# Side-chain requirements of a minibinder against mycobacterial single-stranded DNA-binding protein

A surface that mixes exposed aromatic rings with charges of both signs poses a difficult chemical problem: a binder must cover the nonpolar patches while giving nearby charges either a partner or access to water. The site examined here, on single-stranded DNA-binding protein from Mycobacteriaceae, was such a surface, built mostly from β-strands.

Target sequence: MFETPFSVVGTVVNDPILRRIGEQEFLKFRLASNSRRRNPEGSWETANSLFVTINCWGKVAQGVAGVLFKGDPVVVVGQIYTDEYEDKEGNRRSTVEVRAVSVGPDLTRCRAKLDRARPAADPVSASAPDGGEDTEHTDEPGELSISA

Starting minibinder, 74 residues: SFDLSDEDEMDIVSLARYRGEQILEKIESGEESKEEILRELRKMIKLFKKYEGSPRIRRNLRRVVRRILRRLNQ

Co-folded model of the target and the binder:
Amino acid sequence: MFETPFSVVGTVVNDPILRRIGEQEFLKFRLASNSRRRNPEGSWETANSLFVTINCWGKVAQGVAGVLFKGDPVVVVGQIYTDEYEDKEGNRRSTVEVRAVSVGPDLTRCRAKLDRARPAADPVSASAPDGGEDTEHTDEPGELSISA
Amino acid sequence: SFDLSDEDEMDIVSLARYRGEQILEKIESGEESKEEILRELRKMIKLFKKYEGSPRIRRNLRRVVRRILRRLNQ
């Protein structure tokens, strides 16, 4: 099965809402991607706009839910396709859709803290002790010692 | 139970097709037995049982199931 690979950087248009079908978690949200072009005067203007629906299942849906909201800058990697159907009124409907493999914040436009997890970066030797890595992110599991 | 919009029904149909394609890939890989495939198919059918009141969802689920069974018997 060969689907078109696709990646896009853009902005969440509407709040993603998590749904459950049986044990399968699912959400979708609309994404806007606006390319920019530099004018001869040095200012920026919008060149092209792209709008797609991002479909998330399973762990991707869990990662987005409650974390990403309308207005958030994101990067999406997945596969792109067109979904077509005839609605109950007889009108043909066609939408461009992406099945997300991964969704993350676009850190060129925001700051983010990773919850609980230390980045699984493969350190390049021991070159980073002077890099000033912030160790305040070490987890403290004591807060979760009492669960209902 | 719920008044599903056309878009909501198509989301559920899309999920059914997605799950069906995962099963078909397992059949083509040959890594799972026929009995394991049938168990996964039954699990998928049970997942969509609460939507059996929707003719669109029921019709599309039947198509997915029929396609899987046809390939499994090849």
């Amino acid at each position: 099965m060969f689907e078109t690979p696709f990646s896009v950087v853009g902005t969440v248009v509407n709040d993603p809402i998590l749904r459950r079908i049986g044990e399968q978690e699912f959400l979708k949200f609309r994404l806007a991607s606006n390319s920019r072009r530099r004018n001869p005067e040095g200012s920026w203007e919008t060149a092209n706009s792209l709008f797609v629906t991002i479909n998330c299942w399973g762990k991707v849906a869990q990662g987005v839910a409650g974390v990403l909201f309308k207005g958030d800058p994101v990067v999406v990697v997945g596969q792109i396709y067109t979904d077509e159907y005839e609605d109950k009124e007889g009108n043909r409907r066609s939408t461009v859709e992406v099945r997300a493999v991964s969704v993350g914040p676009d850190l060129t436009r925001c700051r983010a803290k990773l919850d609980r997890a230390r980045p699984a970066a493969d350190p390049v030797s021991a070159s980073a002790p002077d890099g000033g890595e912030d160790t305040e992110h070490t987890d403290e599991p004591g807060e979760l010692s009492i669960s209902a | 139970s719920f008044d599903l919009s056309d878009e909501d029904e198509m989301d559920i149909v899309s999920l059914a097709r997605y799950r069906g394609e995962q099963i078909l890939e397992k059949i083509e890989s040959g890594e799972e037995s026929k009995e394991e495939i049938l168990r996964e198919l039954r699990k998928m059918i049970k997942l969509f049982k609460k939507y059996e009141g929707s003719p669109r969802i029921r019709r599309n689920l039947r198509r997915v199931v029929r396609r899987i069974l046809r390939r499994l018997n090849q």

All structures and binding effects described here were inferred by computation, not observed experimentally. Each candidate carried substitutions in the binder and was compared with the reference, meaning the best design up to that point.

Initially, binder helix 1 supplied most of the interface. Its acidic residues paired with target Arg19, Lys28 and Lys88, while its Leu15 and Tyr18 lay against target Trp57.

## Polar positions along helix 1

L4F/D11E ranked lower than the starting design. Binder Leu4, in the N-terminal loop, had only grazed target Lys88, whereas Asp11 had formed salt bridges with target Arg19 and Lys28 and rested against Phe26. The candidate could not be placed reliably. The longer glutamate may have fitted this basic patch poorly, but its effect was not separated from that of L4F.

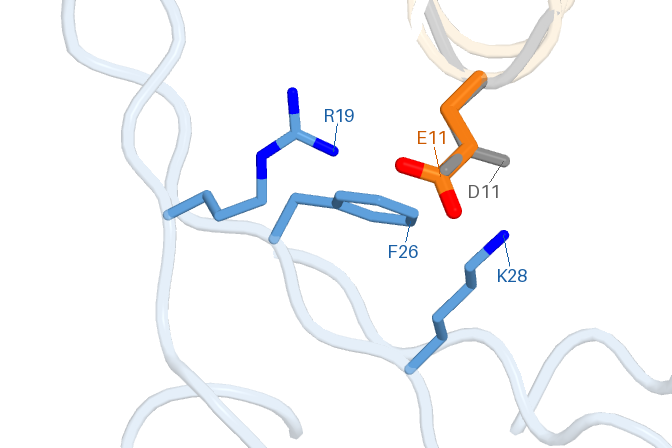
D11E overlaid on the earlier pose near target Arg19, Phe26 and Lys28, with the old side chain in gray, the new one in orange and target residues in blue. Throughout, dashed lines are the polar contacts of just the one model drawn; only those that persist from model to model count as bonds in the text.

R19Y/E21Q outperformed the reference in silico by a wide margin. Binder Tyr19 packed against target Gln24, which the arginine had scarcely reached, and Gln21 lay against target Met1 and Arg99, where the glutamate had only brushed Met1. As the binder shifted, its Leu4 gained a backbone hydrogen bond to target Lys88, its Met10 moved from target Tyr85 to Glu97, and its Arg17 paired with target Glu3. Binder Asp8 and Leu15 lost contact with target Arg19 and Ile21, respectively. Neutral side chains may have allowed better seating, although neither substitution could be credited alone. Both were carried forward.

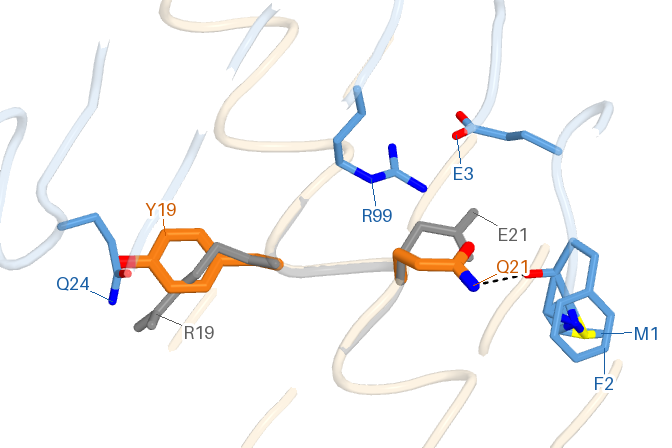
R19Y/E21Q near target Met1, Gln24 and Arg99, with the old binder overlaid on the new pose.

E7H/N60L was predicted to be very harmful. Binder Glu7 had formed a salt bridge with target Lys28, and Asn60, in helix 3, had hydrogen-bonded to target Asp83. No dependable complex emerged, plausibly because histidine lacks the negative charge and a leucine side chain cannot hydrogen-bond.

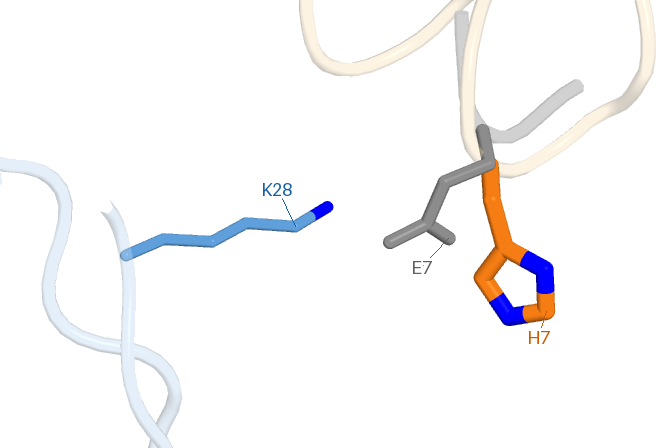
E7H beside target Lys28.

## The aromatic patch and the Asp83–Lys88 segment of the target

R56V ranked far lower. In helix 3, binder Arg56 had paired with target Asp83 and lain against Tyr85. Valine instead touched target Asp87 and Lys88 in a different binding arrangement, suggesting that arginine's charge and reach had helped to orient the binder.

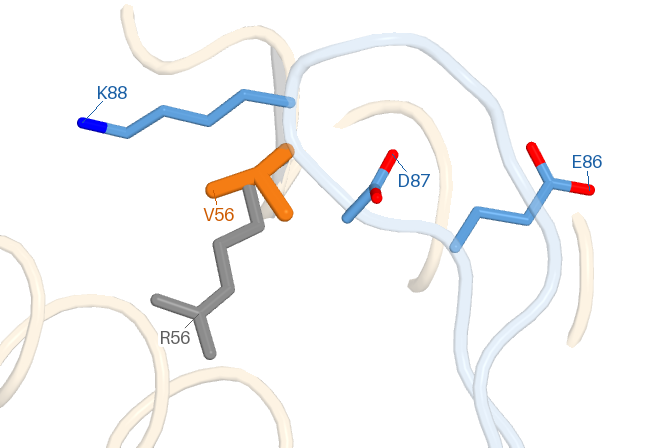
R56V near target Glu86, Asp87 and Lys88, with the old binder overlaid on the new pose.

The L15F candidate was expected to be a much weaker binder. Leucine had contacted target Gln24 and Trp57, and phenylalanine additionally reached Arg19, Arg20, Ile21 and Phe26. The binder shifted, however: its Ser14 lost a hydrogen bond to target Trp57, its Met10 and Arg17 returned to their starting partners, and its Leu47 met target Gly22. The larger ring apparently gained local packing at the expense of the overall fit.

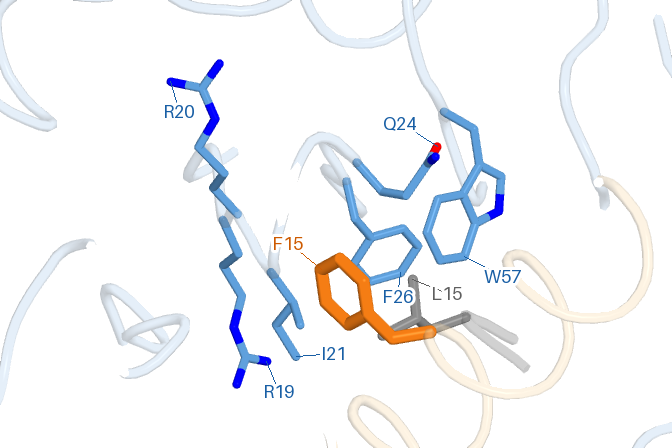
L15F among target Arg19, Arg20, Ile21, Gln24, Phe26 and Trp57.

S14F/R67M underperformed severely in silico. Binder Ser14 had both touched and hydrogen-bonded to target Trp57, while Arg67, in helix 3, had rested on target Phe2. The candidate had no reliable placement. Crowding by phenylalanine in the space of a serine was a plausible cause, though R67M may have contributed.

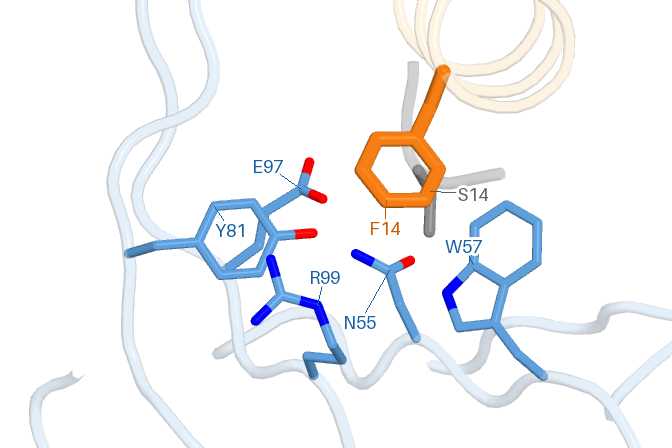
S14F near target Asn55, Trp57, Tyr81, Glu97 and Arg99.

For F2N/R17V, the predicted harm was large. Binder Phe2 had made no persistent target contact, whereas Arg17 had paired with target Glu3 and packed against Tyr81. The new binding geometry was uncertain. Valine cannot form that salt bridge, but an indirect effect of the loop substitution was not excluded.

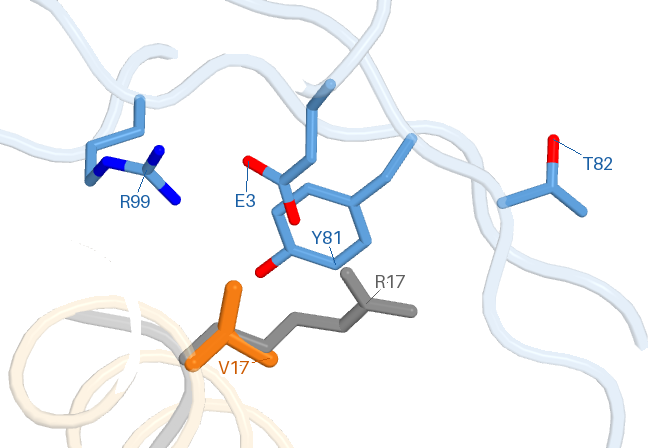
R17V overlaid on the earlier pose near target Glu3, Tyr81, Thr82 and Arg99.

M10Y/R56Y ranked far below the reference. Binder Met10 had contacted target Glu97, and Arg56 had engaged target Asp83 and Tyr85. In a different pose, both tyrosines lay against target Asp87 and Lys88, with binder Tyr10 also touching Tyr85 and binder Tyr56 hydrogen-bonding to the Glu86 backbone. These contacts apparently did not make up for the arrangement they replaced.

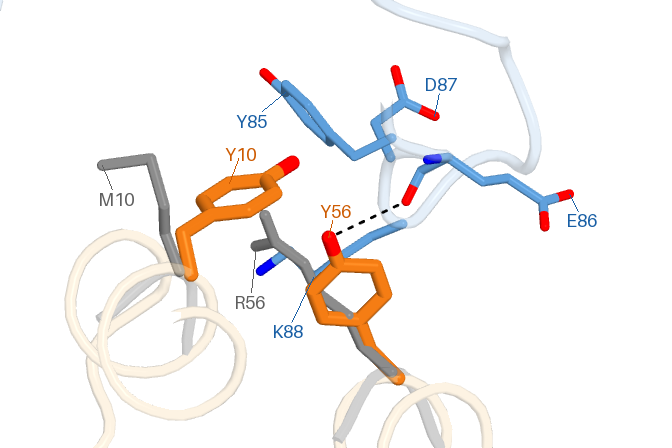
M10Y/R56Y near target Tyr85, Glu86, Asp87 and Lys88, with the old binder overlaid on the new pose.

## Helix 1 near target Lys28 and Gln24

E7D was predicted to be helpful and was carried into the new reference. The shorter aspartate kept the salt bridge to target Lys28 but no longer packed against it. A less flexible side chain may form the same ion pair at lower entropic cost, although the contacts alone did not explain the gain.

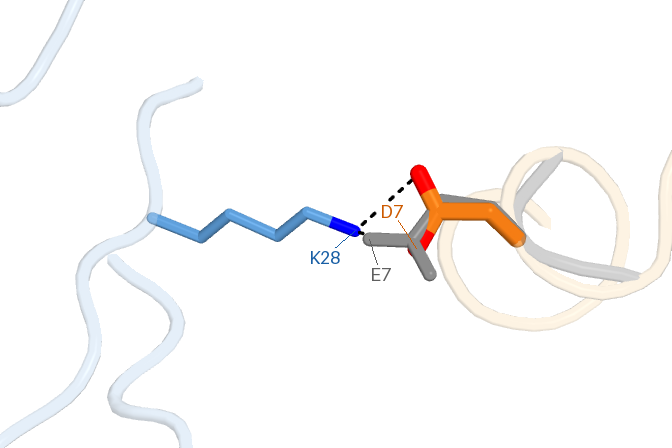
E7D beside target Lys28.

Q22L ranked about level with the reference and was not retained. Neither glutamine nor leucine at this helix 1 position made lasting contact with the target.

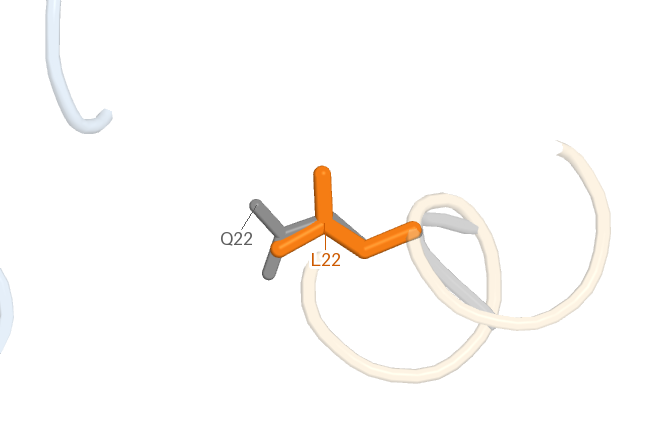
Q22L, with no target residue close enough to be drawn.

L15A/Q22L underperformed in silico. Binder Ala15 still touched target Trp57 but exchanged Gln24 for Ile21, and Leu22 now packed against target Gln24. Binder Tyr19 gained hydrogen bonds to the target backbone at Ile21 and Glu23, and binder Asp6 no longer sat near the like-charged target Asp87. Lost packing, of binder Tyr18 on target Arg99 and binder Arg67 on target Phe2, may have outweighed these changes.

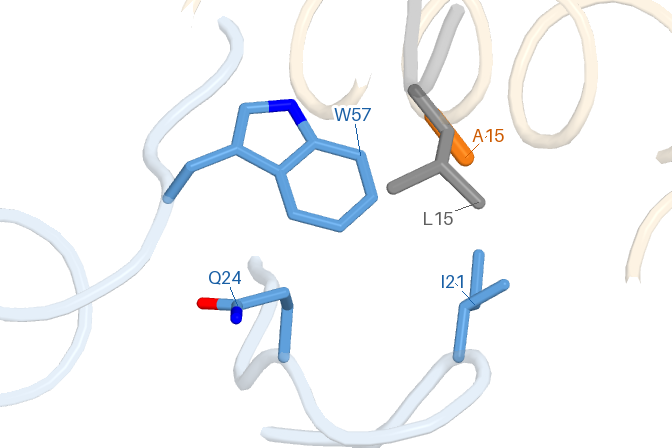
L15A, from the L15A/Q22L candidate, near target Ile21, Gln24 and Trp57.

L15A alone ranked far lower than the reference. Alanine again touched target Ile21 and Trp57, and binder Tyr19 bonded to the target backbone at Ile21, Glu23 and Gln24. The same packing by binder Tyr18 and Arg67 was lost, as was that of Gln21 on target Arg99. Leu22 therefore seemed to have softened the penalty in the preceding candidate, perhaps by covering target Gln24 once the shortened residue 15 could not.

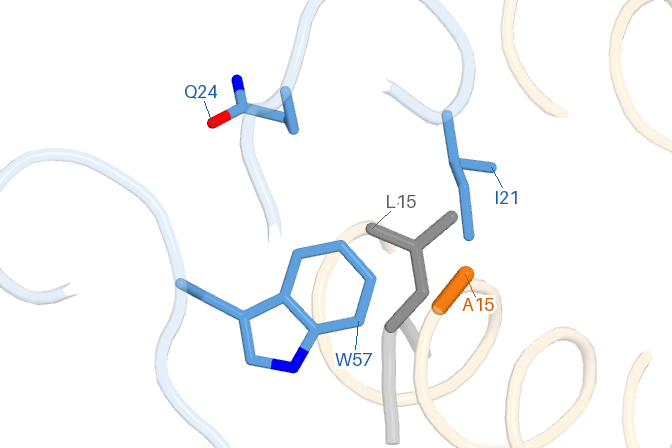
L15A alone near target Ile21, Gln24 and Trp57.

E25D was predicted to be harmless but brought no benefit, and the reference stood. Neither acid at this helix 1 position engaged the target steadily, which probably explained the indifference to length.

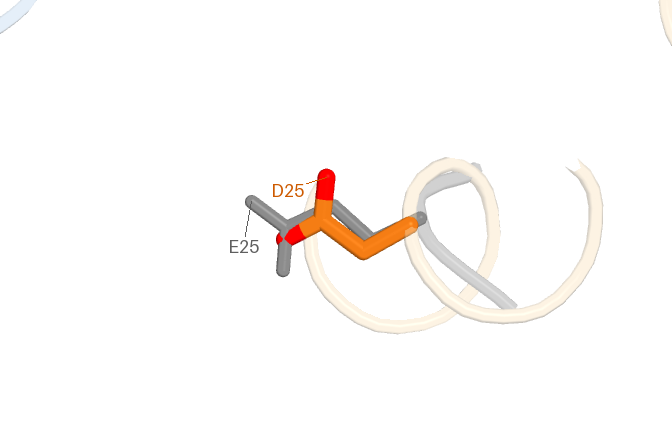
E25D, with no target residue near enough to appear.

## The flanks of the aromatic patch

With R56Y alone, much weaker binding was expected. Replacing the arginine that had engaged target Asp83 and Tyr85 left no trustworthy pose. Tyrosine was thus unfavorable even without M10Y, suggesting that bulk and a hydroxyl could not stand in for the salt bridge.

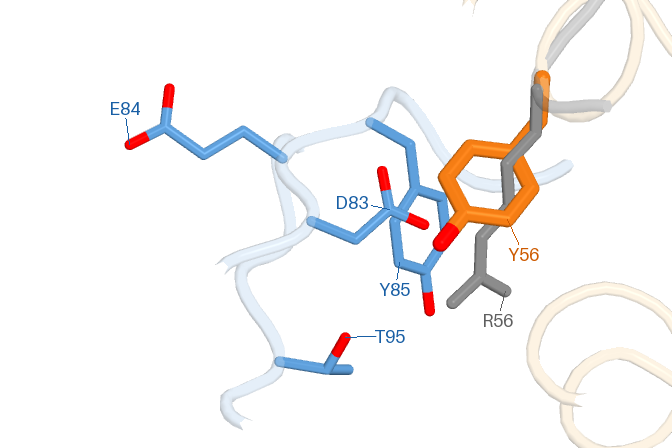
R56Y overlaid on the earlier pose near target Asp83, Glu84, Tyr85 and Thr95.

R17I ranked lower. Isoleucine preserved the packing against target Tyr81 and added Phe2, but gave up the salt bridge to Glu3. The binder also shifted, separating its Asp7 from target Lys28. Nonpolar contact appeared to repay only part of the lost charge pairing.

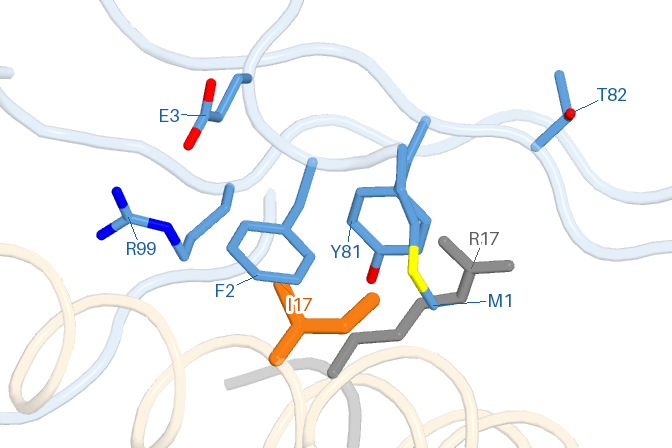
R17I near target Met1, Phe2, Glu3 and Tyr81.

Y19Q left the ranking essentially unchanged and was not adopted. Glutamine only skimmed target Gln24, where tyrosine had packed, and binder Tyr18 also lost contact with that residue. The ring at position 19 thus seemed dispensable, so the earlier gain from R19Y/E21Q may have come from removing the arginine, from E21Q, or from both.

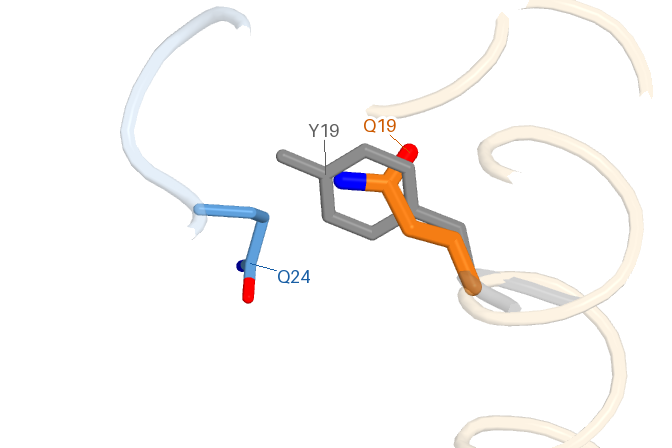
Y19Q beside target Gln24.

R56P/R71L underperformed greatly in silico. Of these helix 3 residues, Arg71 had lacked a steady target partner, whereas Arg56 had contacted target Asp83 and Tyr85. No convincing placement was found. Proline removed the charge and may also have distorted the helix, while the contribution of R71L remained unresolved.

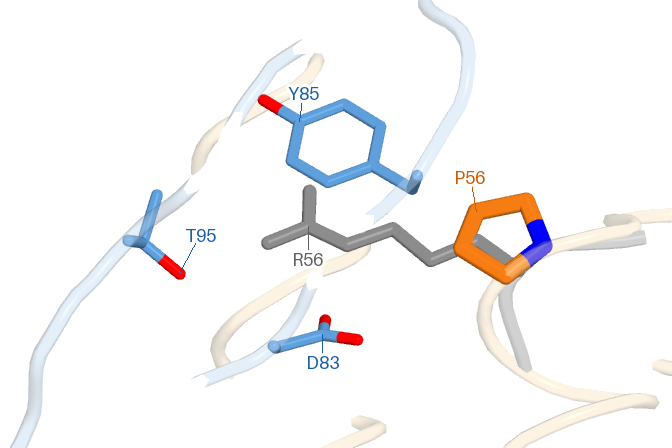
R56P overlaid on the earlier pose near target Asp83, Tyr85 and Thr95.

## The whole interface

The best design, E7D/R19Y/E21Q, ranked far above the starting design, and its interface was predicted with confidence.

Final sequence: SFDLSDDDEMDIVSLARYYGQQILEKIESGEESKEEILRELRKMIKLFKKYEGSPRIRRNLRRVVRRILRRLNQ

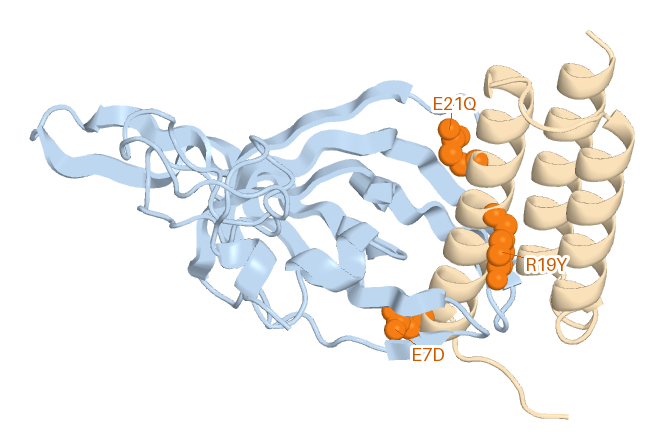
The final complex, with the target in pale blue, the binder in pale orange and the side chains that differ from the start as orange spheres.

The predictions favored a closely fitted center held between complementary charges. On helix 1, they preferred aspartate at position 7, facing target Lys28, and leucine at 15, against target Trp57 and Gln24. Arginine was preferred at binder position 17, for target Glu3 and Tyr81, and especially at 56, for target Asp83 and Tyr85. Paired substitutions gave more tentative support to binder Met10, Asp11, Ser14, Gln21, Asn60 and Arg67. Binder Tyr18 also covered target Trp57 but was never varied.

Binder position 19 accepted tyrosine or glutamine, and positions 22 and 25 tolerated the single substitutions tried. The predictions argued against an aromatic ring or an alanine at position 15, and against exchanging the salt-bridging arginines for uncharged residues, even where the replacement made new contacts.